The target is a carrier domain-containing protein from Nocardiaceae, and the sequence shown may be just one domain of it. Carrier domains typically ferry chemical intermediates on a flexible arm attached to a conserved serine.

Target: MSNDRGVIAETITSILSQRPTGAALLMPGAKLSAELGFSSLEFAELSAQLEDVFGHDPYSAGQFPDTVDGIAEYYEQVSAPGASR

The binder is a helical miniprotein of 93 residues.

Starting design: DASSARDRLQIVEALQNILDEVIEKRGSKSERGLQRLEAGFQGLVEAAETDPSNEEFLRHVRDFLEALLDLTDDARSRRLARKLRTIIEALAR

The site on the target combines three kinds of surface. Leu41, Phe43, Ala44 and Phe64 are greasy, Glu45, Glu51, Asp52 and Asp57 carry negative charge, and Ser39, Ser40, Ser47 and Ser60 are small and polar. Most of these sit on helices, while Ser39, Asp57 and Phe64 lie in loops. Every structure and every outcome here is computed; no binding has been measured. For the starting design, the model cannot settle on a dependable placement against the target, so its contacts are unknown.

What happens if a greasy residue in the binder's fourth helix becomes an acid? The substitution is L80E, and what Leu80 touches at the outset cannot be said. Predicted binding is weaker, and the working design stays as it is. The mutant has no trustworthy placement either, so the contacts explain nothing. A plausible reason is charge: a new negative group is a poor match for a site rich in Glu and Asp.

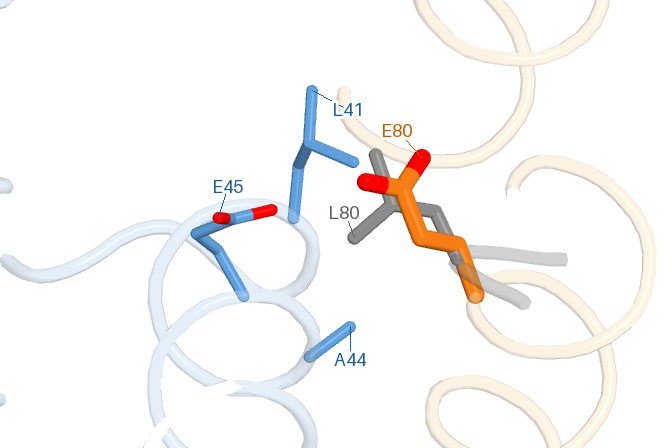
L80E in close-up, with the old side chain gray, the new one orange, and the target's Leu41, Ala44 and Glu45 blue. These views use one predicted model apiece and draw its polar contacts as dashes; some don't hold up in repeat predictions, and the text doesn't count them.

Three residues along the same helix is a lysine. What does reversing its charge do, in K83E? Here too, the contacts of Lys83 are undefined beforehand. The mutant scores below the working design and is set aside. No reliable contacts appear afterwards, but the likely trouble is again electrostatic, with a positive group lost and a negative one added opposite an acidic target.

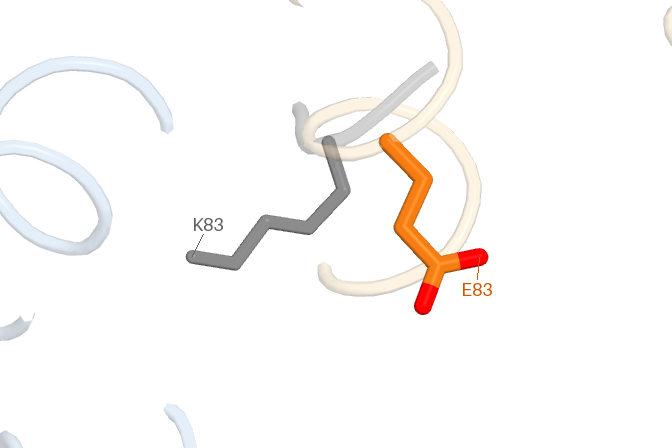
K83E in close-up, with the old binder laid onto the new pose and no target residue close enough to be drawn.

Now take two substitutions at once, I11G + I87R, one in the first helix and one in the fourth. Can the binder give up both isoleucines, whose contacts are not yet resolved? By the model, this mutant is less likely to bind, and the working design is unchanged. Its placement remains uncertain. Glycine tends to loosen helices and arginine replaces grease with charge, so either change could be to blame; the pair cannot say which.

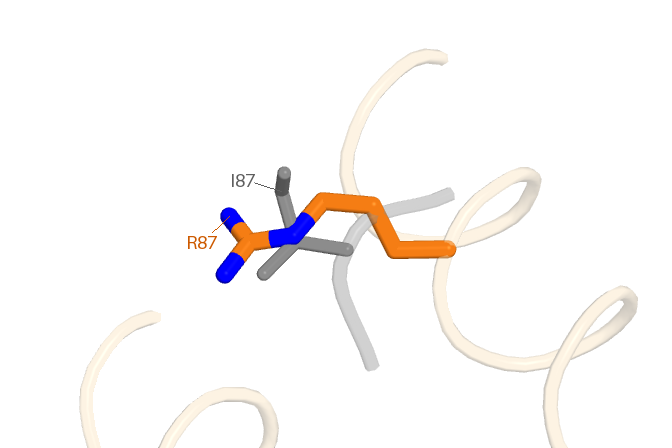
I87R in close-up, with the old binder laid onto the new pose and no target residue close enough to be drawn.

Does Lys83 matter for its charge, or would a small neutral residue serve? K83A asks this, still without a known contact for the lysine. The substitution is predicted to be deleterious and is not kept. No dependable contacts emerge, but alanine adds no negative charge, so repulsion alone cannot account for the loss. Losing the lysine's own length and positive charge probably matters.

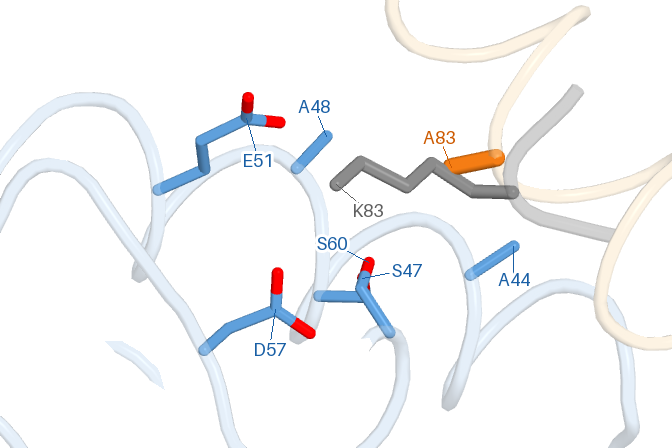
K83A in close-up, with the target's Ala44, Ser47, Ala48, Glu51, Asp57 and Ser60 drawn.

Return to position 80, and try a ring that is polar instead of an acid. Is L80H easier to accommodate, given that the surroundings of Leu80 are still unclear? Predicted binding drops below that of the working design, which carries on without the change. There is again no firm placement to inspect. Histidine is more polar than leucine, so a preference for a greasy side chain here would fit the result.

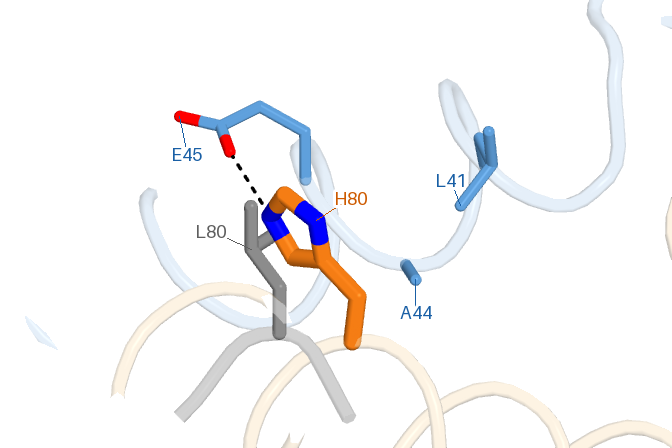
L80H in close-up, with the target's Leu41, Ala44 and Glu45 drawn.

What of Ile87 by itself, trimmed to a smaller and more polar residue in I87T? Its partners on the target, if any, are not yet defined. The substitution is expected to hurt, and Ile87 stays. The mutant's contacts are as unclear as before. Threonine has less greasy surface than isoleucine, which may be what is missed.

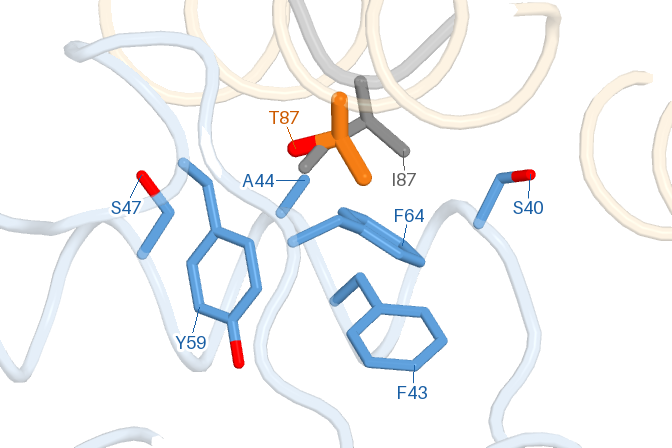
I87T in close-up, with the target's Ser40, Phe43, Ala44, Ser47, Tyr59 and Phe64 drawn.

Near the end of the fourth helix sits a small alanine, also with no defined contact. Does A90L, which enlarges it, change anything? Predicted binding is stronger, and the mutant becomes the working design. Now there is a placement to read: Leu90 lies against the target's Tyr59, Gly62 and Phe64. The likely gain is greasy surface that alanine is too small to offer.

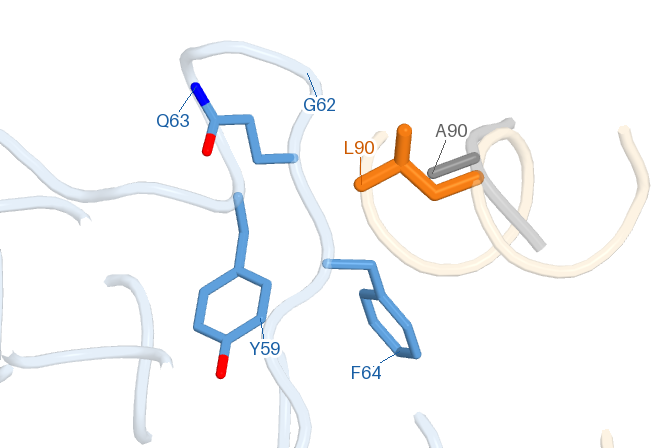
A90L in close-up, with the target's Tyr59, Gly62, Gln63 and Phe64 drawn.

With a pose in hand, consider Ile88, which makes no steady contact with the target. Is such a residue free to become an acid, as in I88E? The mutant scores far below the working design and is dropped. The dependable placement disappears with it. Target contacts do not explain so large a fall; perhaps the isoleucine supports the binder's own packing, which a charge would disturb.

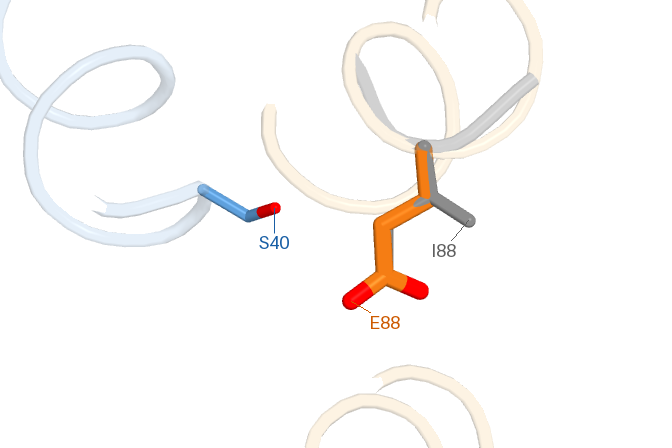
I88E in close-up, with the target's Ser40 drawn.

Arg79 looks busier. Its side chain hydrogen-bonds to the backbone of the target's Ala48, rests against that residue, and forms salt bridges with Glu51 and Asp52. What is the cost of R79V, which removes all that polarity? The substitution is predicted to be roughly neutral, and the working design keeps its arginine. Val79 only grazes Ala48, so the contacts alone would suggest a loss that the prediction does not show. Visible salt bridges need not be decisive.

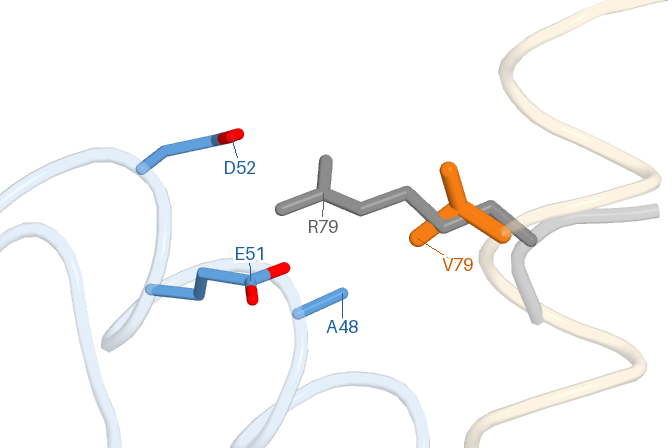
R79V in close-up, with the target's Ala48, Glu51 and Asp52 drawn.

Over on the first helix, Gln10 has no steady partner on the target. What does Q10D do, exchanging a neutral side chain for a shorter, negative one? The mutant is much more likely to bind, by the model, and it becomes the new working design. Asp10 now sits against the target's Ser39 and Ser40, with hydrogen bonds to both the backbone and the side chain of Ser40. An acid can pair well with small polar groups, which probably accounts for the gain even on a target with many acids elsewhere.

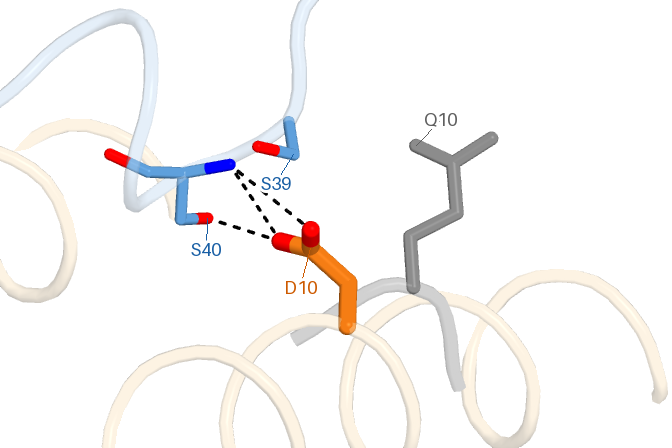
Q10D in close-up, with the target's Ser39 and Ser40 drawn.

Leu90 now touches Tyr59 and Gly62 of the target. Would a longer, more flexible greasy residue do as well, in L90M? Predicted binding is weaker, so the leucine remains. Met90 reaches Gly62, Gln63 and Phe64 but no longer Tyr59, and Arg79 loses its hydrogen bond to the backbone of Ala48. Methionine's flexibility may make it a less settled fit, though the shift at Arg79 clouds the reading.

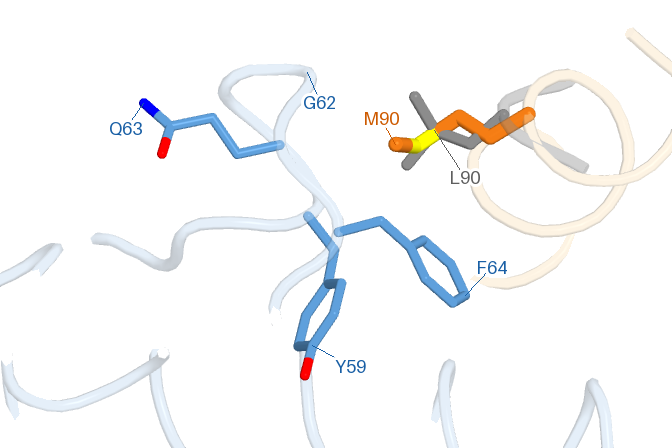
L90M in close-up, with the target's Tyr59, Gly62, Gln63 and Phe64 drawn.

Next door, Leu91 leans on the target's Phe64. Does L91W, with its broad aromatic ring, find more to hold? The mutant scores about level with the working design and is not carried forward. Trp91 does touch more, meeting Ser40 and Phe43 as well as Phe64. Extra contact does not bring a predicted gain here, and the contacts do not say why.

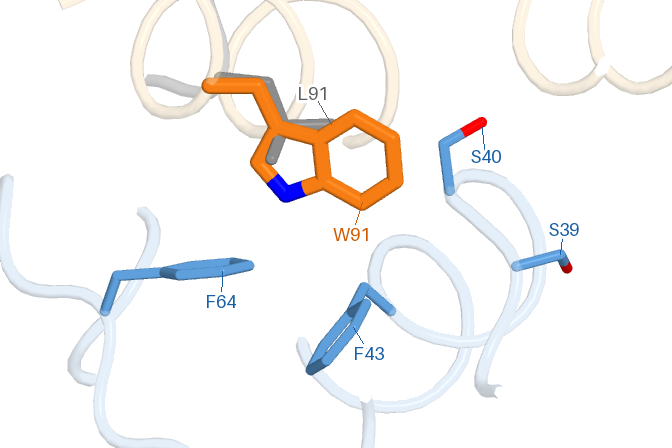
L91W in close-up, with the target's Ser39, Ser40, Phe43 and Phe64 drawn.

And if the same leucine, still against Phe64, becomes a methionine, in L91M? No real change in binding is predicted, and the working design stands. Met91 keeps the contact with Phe64, while the binder's Ile87 loses its own. One greasy side chain replacing another probably preserves most of what this position offers.

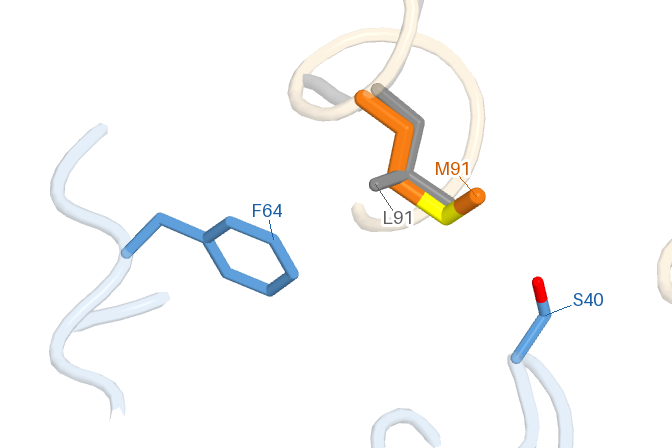
L91M in close-up, with the target's Ser40 and Phe64 drawn.

Consider a second pair, R79K + L80F. Arg79 has its bonds to Ala48, Glu51 and Asp52, and Leu80 nestles against the target's Leu41, Ala44 and Glu45. Can both be exchanged for residues of similar character? Predicted binding is far weaker, and neither change is retained. Lys79 keeps the salt bridges, and Phe80 still meets Leu41 and Ala44 but not Glu45. Lys83 and Leu84 gain contacts with Glu51 and Leu41, yet Asp10 loses its hydrogen bonds to Ser40 and its contact with Ser39. The bulkier Phe80 may shift the binder, but the pair does not isolate it.

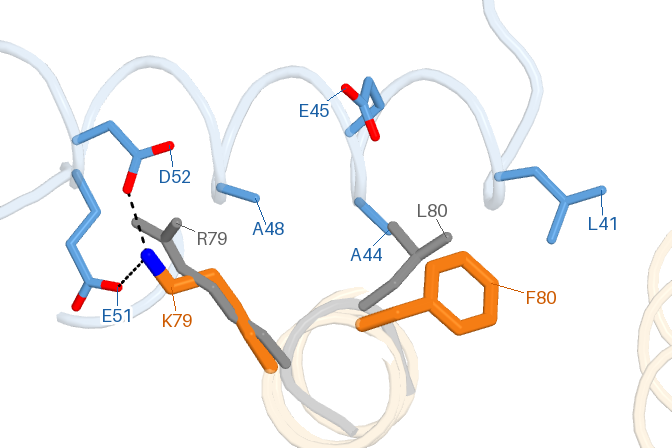
R79K and L80F in close-up, with the target's Leu41, Ala44, Glu45, Ala48, Glu51 and Asp52 drawn.

Lys83 can now be read properly. It lies along the target's Ala44, Ser47 and Ala48, forms salt bridges with Glu51 and Asp57, and hydrogen-bonds to Ser60. Can a short polar residue stand in, in K83S? The substitution is predicted to be strongly deleterious, and the lysine stays. The mutant has no dependable placement left. Serine is polar but has neither the reach nor the charge to replace those salt bridges, a reading that also suits the glutamate and alanine variants.

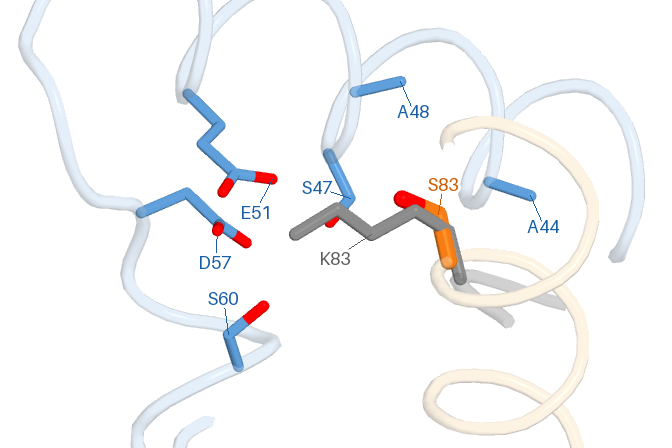
K83S in close-up, with the target's Ala44, Ser47, Ala48, Glu51, Asp57 and Ser60 drawn.

What if R79K comes with a different partner, in E21R + R79K? Glu21, on the first helix, has no steady target contact, while Arg79 has its bonds to Ala48, Glu51 and Asp52. The pair is predicted to be beneficial, and both substitutions enter the working design. Arg21 still touches nothing steadily. Lys79 gives up the backbone hydrogen bond but keeps both salt bridges and adds contact with Glu51; elsewhere, Arg76 gains a salt bridge with Asp52, and Lys83 a contact with Glu51. Added positive charge may suit this acidic target, but the credit cannot be divided.

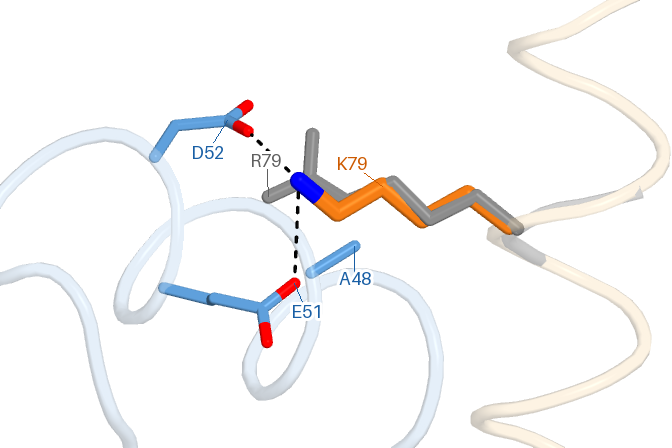
R79K in close-up, with the target's Ala48, Glu51 and Asp52 drawn.

Leu90 now touches Tyr59, Gly62 and Phe64. Does the shape of the greasy side chain matter, when L90I changes only its branching? The model sees little difference, and the leucine is kept. Ile90 touches the same three target residues, so a similar size and greasiness probably suffices.

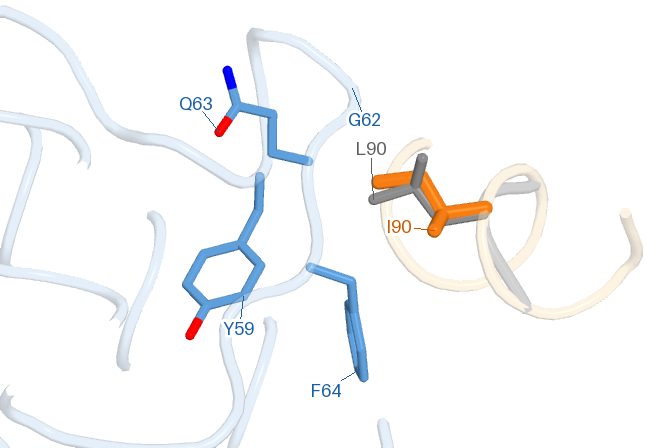
L90I in close-up, with the target's Tyr59, Gly62, Gln63 and Phe64 drawn.

If positive charge suits an acidic target, does it help anywhere? S3R places an arginine near the start of the first helix, where Ser3 has no steady target contact. Predicted binding is about the same, and the substitution is not adopted. Arg3 finds no steady partner either, so charge that is out of reach probably has little to act on.

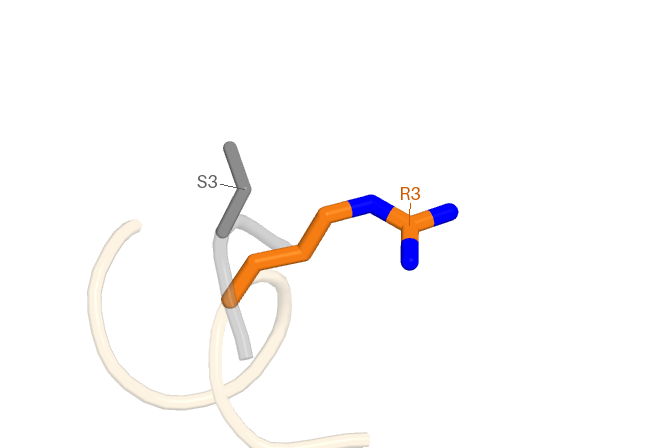
S3R in close-up, with no target residue close enough to be drawn.

Thr86 only brushes the target's Tyr59 and Ser60. Can T86I turn that edge into something firmer? The substitution is predicted to be neutral, and the threonine remains. Ile86 does settle against Ser60, but a greasy side chain probably gains little from a small polar partner.

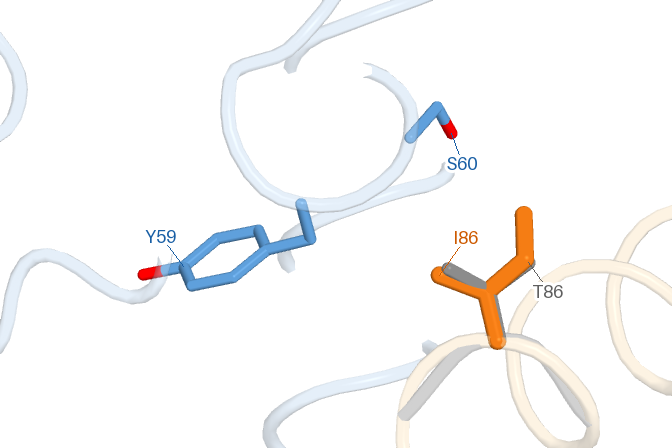
T86I in close-up, with the target's Tyr59 and Ser60 drawn.

The best design overall is therefore the working design that carries A90L, Q10D and E21R + R79K. It is predicted to bind far better than the starting design, with a confidently modelled interface.

Final design: DASSARDRLDIVEALQNILDRVIEKRGSKSERGLQRLEAGFQGLVEAAETDPSNEEFLRHVRDFLEALLDLTDDARSRKLARKLRTIIELLAR

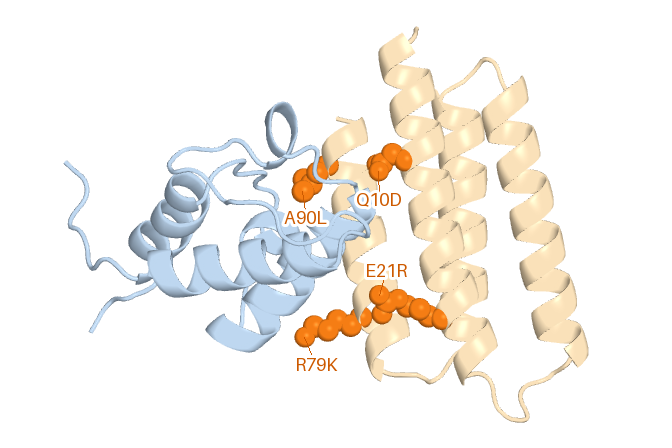
The whole final complex, with the target pale blue, the binder pale orange, and the side chains that differ from the start shown as orange spheres.

So what does this target want from a binder? The predictions favor a fourth helix that presents grease and positive charge together. Position 83 makes the clearest demand: lysine reaches Glu51, Asp57 and Ser60, and acid, alanine and serine all fare worse. Arg76 and Lys79 add salt bridges to the same acidic side, though valine at 79 costs little in the model, so that position looks helpful rather than essential.

The greasy contacts come from Leu80, Leu84, Ile87, Leu90 and Leu91. At 80, leucine is favored over glutamate and histidine, and phenylalanine is doubtful, having been tried only alongside R79K. At 87, isoleucine is favored over threonine; arginine also looks poor, though it was tried only with I11G. Position 90 wants a mid-sized greasy residue: leucine and isoleucine do equally well, methionine less so, and alanine is worse than leucine. Position 91 accepts leucine, methionine or tryptophan.

On the first helix, Ala14 and Asn17 rest against Leu41, and position 10 favors a short acid facing Ser39 and Ser40. That is the exception to a broader caution, since acids at 80 and 83 are predicted to hurt. Ile88 deserves care too: it touches nothing steadily on the target, yet an acid there is predicted to be very costly. Finally, more contact is no guarantee of a better prediction, as tryptophan at 91 and isoleucine at 86 both show.